The target was a DUF4253 domain-containing protein from Pseudomonadota, possibly a single domain of it. Its binding site was mostly loops, with some helix and strand, and mixed acidic side chains with aliphatic and aromatic ones.

Target sequence: MTTSEATTLLHKRLKLMAEVQCWAIWDVDTHDNIDPSTLPISQALAEAINQWSDWFDSIYKLDQPNFQIDISFSSKQEEDQFYDEGWRLLSRLKNEMPSVEWWYRDHRLDAIRQDRPSG

Starting minibinder, 69 residues: PRGEEGLRRAIEAIKKVIEENGLSDDEEVRALYEEVVEALEEAPPNRFEEVGRLLRALMKLVQERIQAQ

Structure prediction before any mutation:
């Protein structure tokens, strides 16, 4: 690894976490919110993560002409699909940035996790 | 937009919902709204985790008050 490549590995511990109006990538140590497009990942993965963020934001209905406060997933099934997709995105992140310690906030669980629980 | 700009737009949107539903004088709503605004104003650059959490709590509270009407 060249000196330049060593300095580009500054992000050591990152977290995938959906949050209203935020990018879904966070530094675990500094708490910085990180635009996925600035990471050394494929454009397809960055776009998929941003689409996942848009899905989360859609439950708040903030951009509708007659703004409605309906701030939940439409069903338990949709909630499960959302967080299951997040686990798939985490796997892709681990594959594309294997030197990073990846964490994931699945709000159905009691803590952030590095790996999908069995079962 | 995401980050600071996105959060500011969301705060403005919920402020309009609060006003349009007659909740400006609800003390719990007003206190939480002010806490969200202060959290964003005081946040270091790109440090929005608490702002996001508070904003979601405000949206939930506003929803509960609207549904109670």
């Amino acid at each position: 690894m060249t000196t330049s490549e060593a300095t580009t590995l500054l992000h050591k511990r990152l977290k995938l976490m959906a949050e209203v109006q935020c990018w879904a990538i966070w530094d675990v140590d500094t708490h910085d919110n990180i635009d996925p497009s600035t990471l050394p990942i494929s454009q397809a993965l960055a776009e998929a993560i941003n689409q996942w963020s848009d899905w989360f934001d859609s439950i708040y209905k903030l951009d509708q002409p007659n703004f409605q406060i309906d701030i939940s997933f439409s069903s338990k099934q949709e909630e499960d699909q959302f967080y299951d997709e997040g686990w798939r995105l985490l796997s892709r992140l681990k594959n594309e940035m294997p030197s990073v310690e990846w964490w994931y906030r699945d709000h159905r669980l009691d803590a952030i996790r590095q790996d999908r629980p069995s079962g | 937009p995401r980050g600071e700009e996105g959060l500011r737009r969301a705060i403005e949107a919920i402020k309009k919902v609060i006003e349009e539903n007659g909740l400006s004088d609800d003390e719990e709503v007003r206190a939480l709204y002010e806490e969200v605004v202060e959290a964003l104003e005081e946040a270091p650059p790109n440090r929005f985790e608490e702002v996001g959490r508070l904003l979601r709590a405000l949206m939930k509270l506003v929803q509960e008050r609207i549904q109670a009407q």

Every structure and binding outcome here was computed, with nothing measured experimentally. Each design was made from, and compared with, the best so far, called the incumbent.

The first design carried Gly6Ser in binder helix 1, where glycine had grazed target Gln21. It was predicted to bind worse. Serine hydrogen-bonded to Gln21, but the binder's Asn46–Arg47 loop lost polar contacts. The hydroxyl may not have repaid the cost of shedding its water.

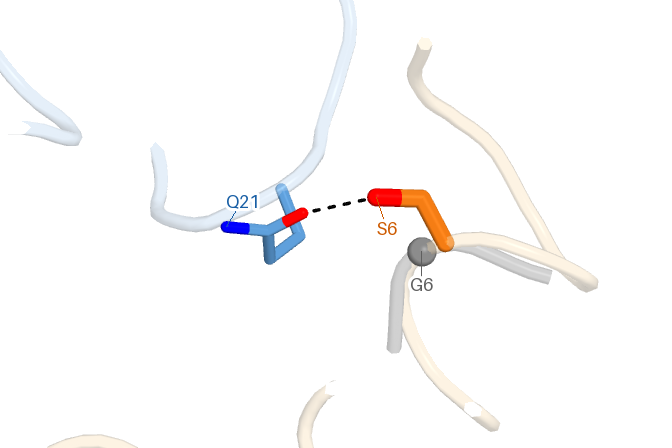
Gly6Ser beside target Gln21, with the old residue gray, the new one orange and the target blue. Each close-up shows one of several predicted models, with close polar atoms joined by dashes; a bond that most other predictions lack is treated as absent in the text.

Arg2Lys and Val17Ile came next. Arg2 had lain against target Gln21, Cys22 and Trp23, bonding to the Asn50 backbone and pairing with Asp54, while Val17 had touched target Phe67. Predicted binding was stronger, and this became the incumbent. Lys2 gave up Asn50 but hydrogen-bonded to target Ser53 and bridged both Asp54 and Asp57; Ile17 stayed against Phe67. Either better charge pairing or extra nonpolar bulk could have been responsible.

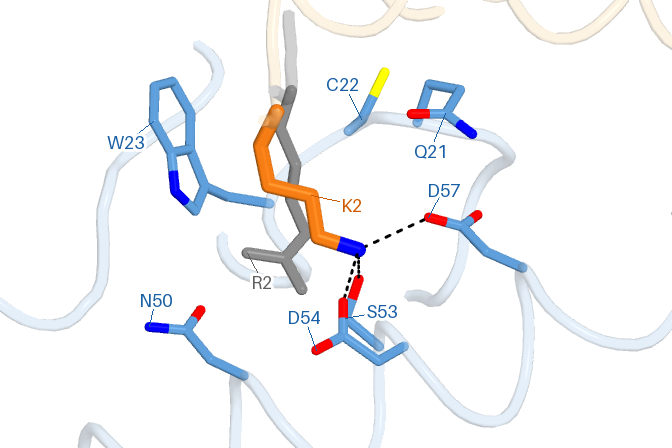
Arg2Lys with target Gln21, Trp23, Ser53, Asp54 and Asp57.

Pro1His and Gly3Tyr altered the binder's N-terminus, where proline had brushed target Gln21 and glycine had shared a backbone hydrogen bond with it. The design ranked far lower. It could not be placed reliably on the target, leaving no contacts to interpret.

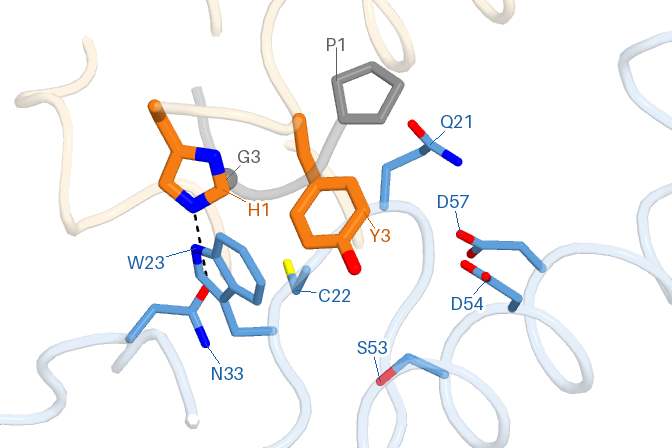
Pro1His and Gly3Tyr with target Gln21, Cys22 and Trp23.

Arg56Glu, in binder helix 3, replaced an arginine that paired with target Glu19 and rested on Val20 and Tyr60. Predicted binding was much weaker. Glutamate hydrogen-bonded to Tyr60 but put negative charge beside Glu19, probably turning attraction into repulsion.

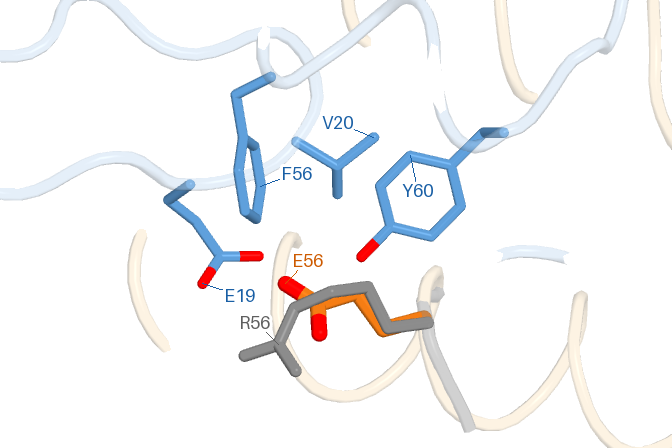
Arg56Glu with target Glu19, Val20, Phe56 and Tyr60.

Lys2His was paired with Gln63Asn. Lys2 had bridged target Asp54 and Asp57, and Gln63 had lain along target Ile69 to Ile71, bonding to the Ile69 backbone. The pair was expected to reduce affinity. Histidine offered a hydrogen bond to Asp54 in place of the salt bridges, and the shorter asparagine touched Ile69 without bonding to it. Either loss could have mattered.

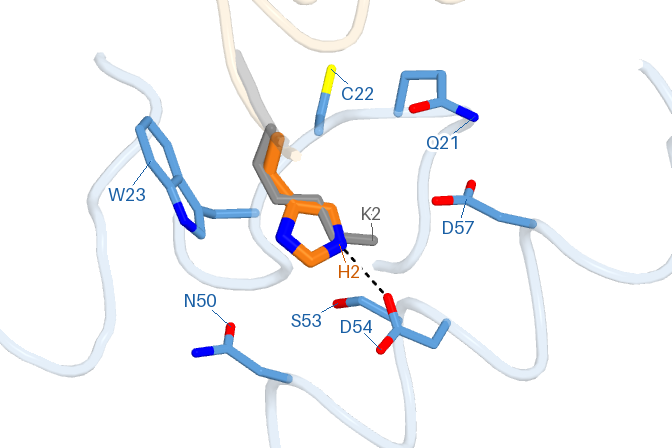
Lys2His with target Trp23, Asn50, Ser53, Asp54 and Asp57.

Gln67Arg changed a residue near the binder's C-terminus that skimmed target Gln68 and Ile69. Predicted binding was about the same, and the incumbent stayed. Arginine only grazed target Asp70, forming no salt bridge, which suggested a peripheral position.

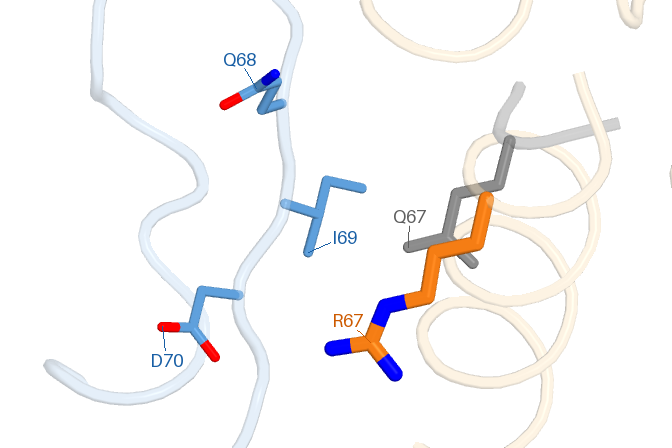
Gln67Arg near target Gln68, Ile69 and Asp70.

Gly3Tyr was then tried alone, at the glycine bonded to the backbone of target Gln21. It was predicted to bind far worse. Tyrosine met target Cys22 and Trp23, but the backbone bond vanished, and binder Leu7 and Lys2 lost their respective contacts with those residues. The ring probably prevented the close approach that glycine allowed.

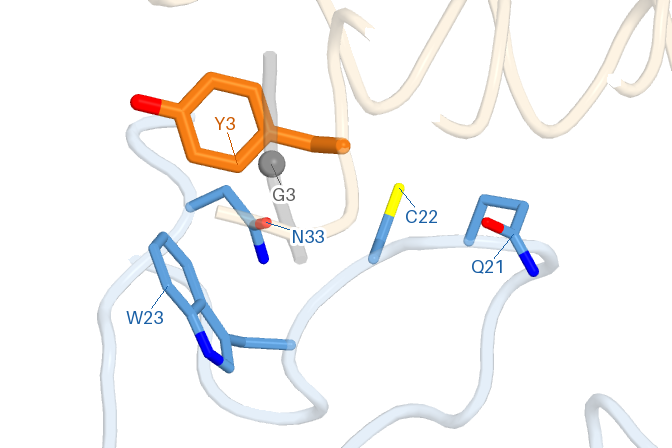
Gly3Tyr with target Gln21, Cys22 and Trp23.

Leu55Phe and Arg56Val changed binder neighbours that both touched target Val20, the arginine also pairing with Glu19. This design ranked much lower. Phenylalanine additionally reached target Leu62, while valine kept Val20 and Tyr60 but lost Glu19. The missing salt bridge was a likely cause, though the larger ring could have contributed.

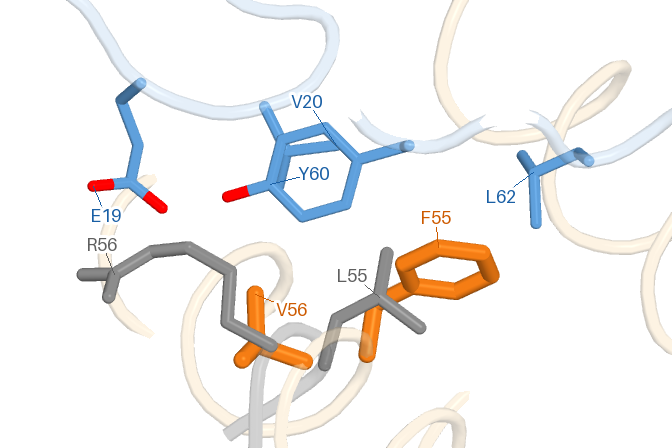
Leu55Phe and Arg56Val with target Glu19, Val20, Tyr60 and Leu62.

Pro45His and Gly52Asn replaced residues with only glancing contacts, proline to target Thr30, His31 and Asp32, and glycine to Glu19 and Val20. A large drop in affinity was predicted. Histidine remained marginal, whereas asparagine pressed against Glu19 and bonded to the Val20 backbone. Contacts with target Met17, Trp26 and Leu62 were lost elsewhere, perhaps because added bulk shifted the binder.

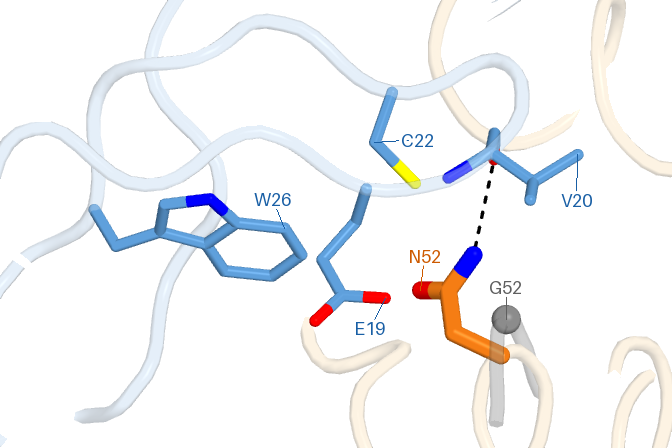
Gly52Asn with target Glu19, Val20, Cys22 and Trp26.

Glu49Phe came with Gln63Glu. Glu49 had paired with target Lys15 and touched Met17 and Trp26, and Gln63 had bonded to the target's Ile69 backbone. Predicted binding was weaker. Phenylalanine reached target Trp26 and His31 but forfeited the salt bridge, and Glu63, lacking an amide donor, lost the backbone bond. Both polar losses plausibly contributed.

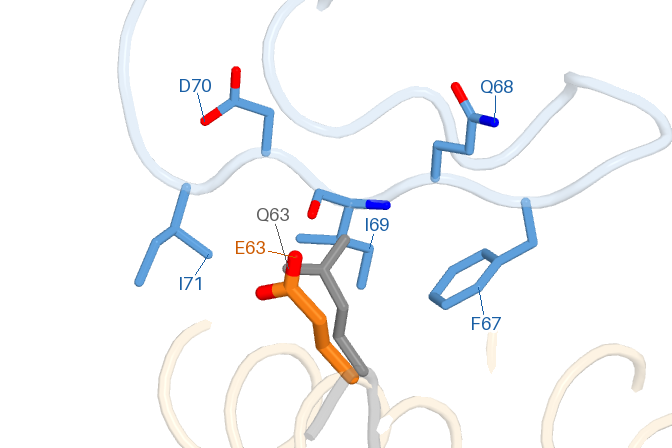
Gln63Glu with target Ile69, Asp70 and Ile71.

Pro1Tyr and Arg53His altered binder residues that had just brushed target Gln21 and Glu19, respectively. The design ranked far lower. Both replacements stayed equally marginal, and although contacts shifted elsewhere, they did not explain so large a drop.

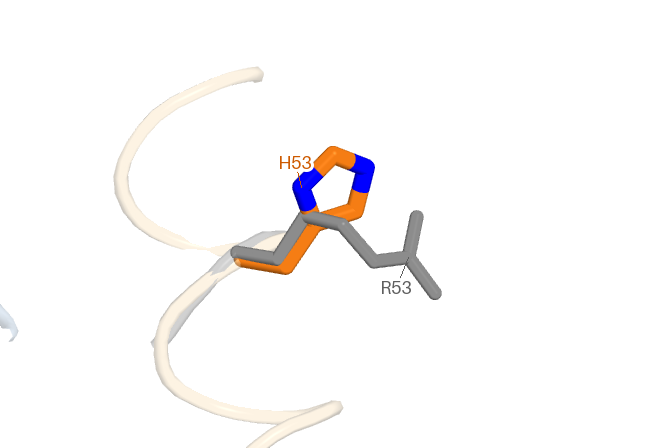
Arg53His, with no target residue near enough to draw.

Gly6Ala added a methyl group where the binder had grazed target Gln21. It was expected to enhance affinity and became the incumbent. Alanine settled against Gln21, and the binder's Asn46–Arg47 loop regained hydrogen bonds to the target backbone. Those bonds had also returned in lower-ranked designs, so the likelier explanation was a small gap filled without the burden of serine's hydroxyl.

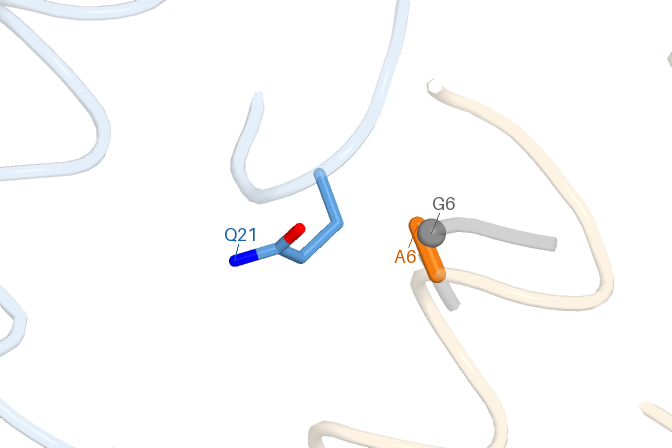
Gly6Ala beside target Gln21.

Met59Ile was combined with Gln67Arg. Met59 had rested on target Val20, Tyr60 and Leu62, while Gln67 had no consistent partner. Predicted binding was essentially unchanged, so neither mutation was kept. Isoleucine traded target Val20 for Phe67 and arginine stayed at the fringe, suggesting that one hydrophobic contact could stand in for another.

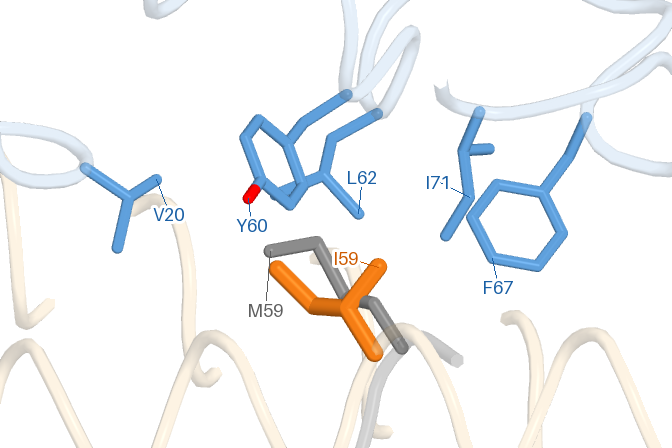
Met59Ile with target Val20, Tyr60, Leu62 and Phe67.

Arg56Val, on its own, replaced the arginine lying against target Glu19, Val20, Phe56 and Tyr60. It was predicted to bind much worse. Valine retained only Val20 and Tyr60. Since a neutral residue fared badly, as glutamate had, arginine's charge and reach appeared valuable in themselves.

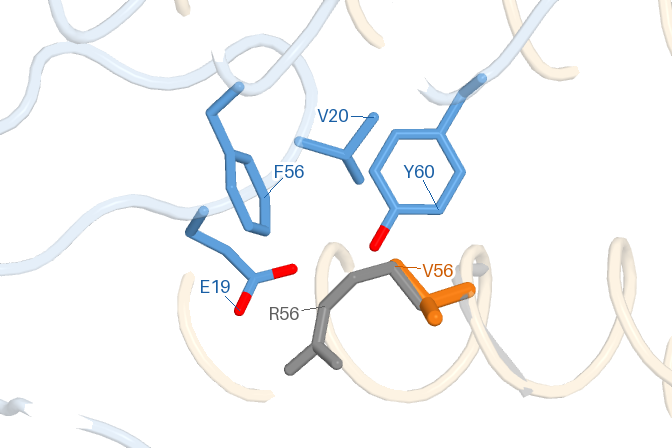
Arg56Val with target Glu19, Val20, Phe56 and Tyr60.

Ile17Lys and Gln63Leu followed. Ile17 had touched target Leu62 and Phe67, and Gln63 had engaged target Ile69 and Ile71. The design ranked lower. Lysine kept Phe67 and bonded to the target's Gln64 backbone but left Leu62, while leucine held only Ile71. Charge beside a hydrophobic patch, or the lost Ile69 hydrogen bond, could have accounted for this.

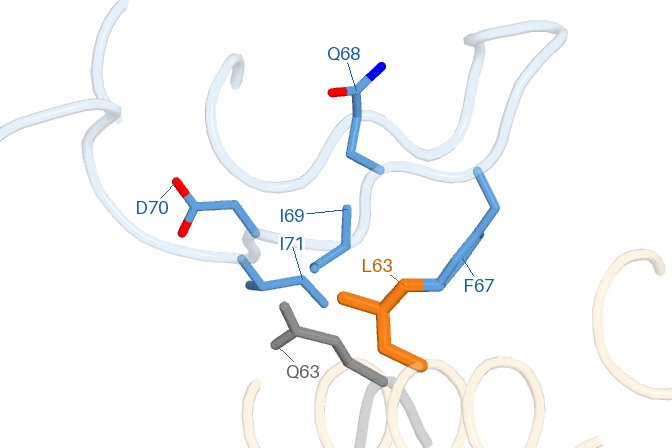
Gln63Leu with target Phe67, Ile69 and Ile71.

Arg47Leu was tried with Arg53His. Arg47 had bonded to the target's Thr30 backbone, touched His31 and paired with Asp32, while Arg53 had skimmed target Glu19. Predicted binding weakened. Leucine found no lasting contact, and binder Asn46 lost its backbone bond to target Asn33. These losses probably outweighed a new hydrogen bond from His53 to target Glu19.

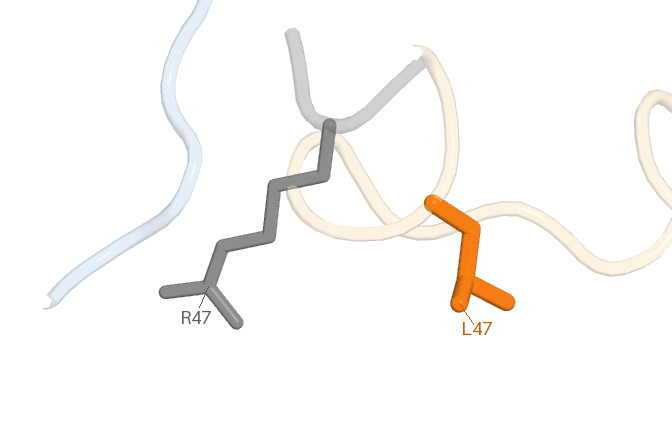
Arg47Leu, with the old binder overlaid on the new pose and no target residue near enough to draw.

Lys2Gln and Arg56Tyr replaced the binder's partners for target Asp54 and Asp57 and for target Glu19, respectively. They were expected to reduce affinity sharply. No dependable bound arrangement emerged, so the removal of both positive charges was only a plausible explanation.

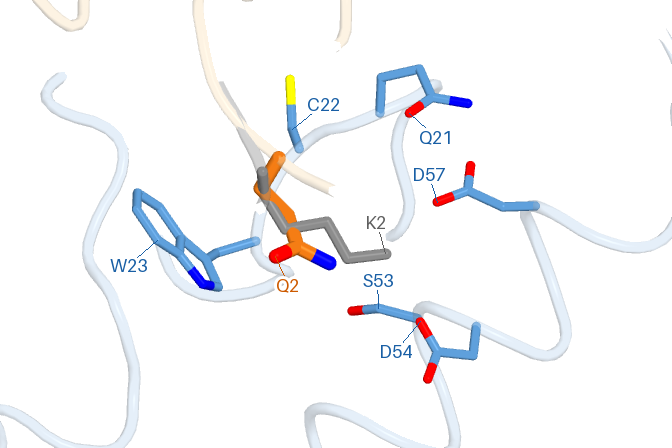
Lys2Gln with target Trp23, Ser53, Asp54 and Asp57.

The best design overall carried Arg2Lys, Gly6Ala and Val17Ile. It ranked far higher than the start, and its interface was modelled with confidence.

Final sequence: PKGEEALRRAIEAIKKIIEENGLSDDEEVRALYEEVVEALEEAPPNRFEEVGRLLRALMKLVQERIQAQ

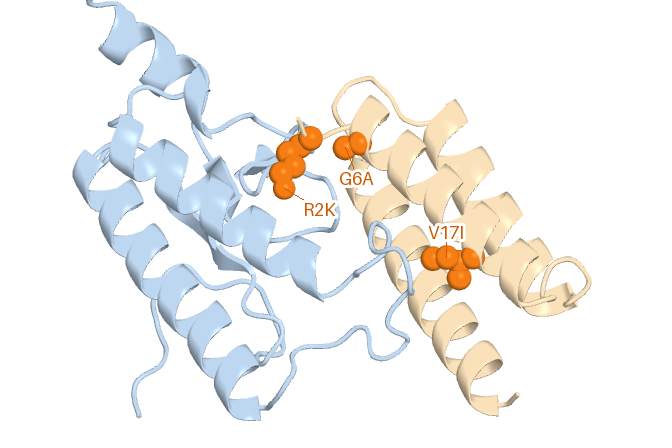
The final complex, with the target pale blue, the binder pale orange and the side chains changed from the start as orange spheres.

The predictions favored positive charge facing the target's acids: binder Lys2 at Asp54 and Asp57, Arg47 at Asp32 and, most clearly, Arg56 at Glu19. Beside target Gln21 they favored small binder residues, glycine at position 3 and alanine at 6. Hydrophobic binder residues Ile14, Ile17, Leu55 and Met59 covered the target patch of Val20, Tyr60, Leu62 and Phe67, with isoleucine apparently acceptable at 59. Binder Glu49 and Gln63 supplied polar links to target Lys15 and the Ile69 backbone, although their value, like that of Lys2, Ile17 and Arg47, was inferred only from paired mutations. The changes to avoid in the binder were bulk at position 3 and possibly at 1 and 52, a hydroxyl at 6, and an acidic or short hydrophobic replacement for Arg56.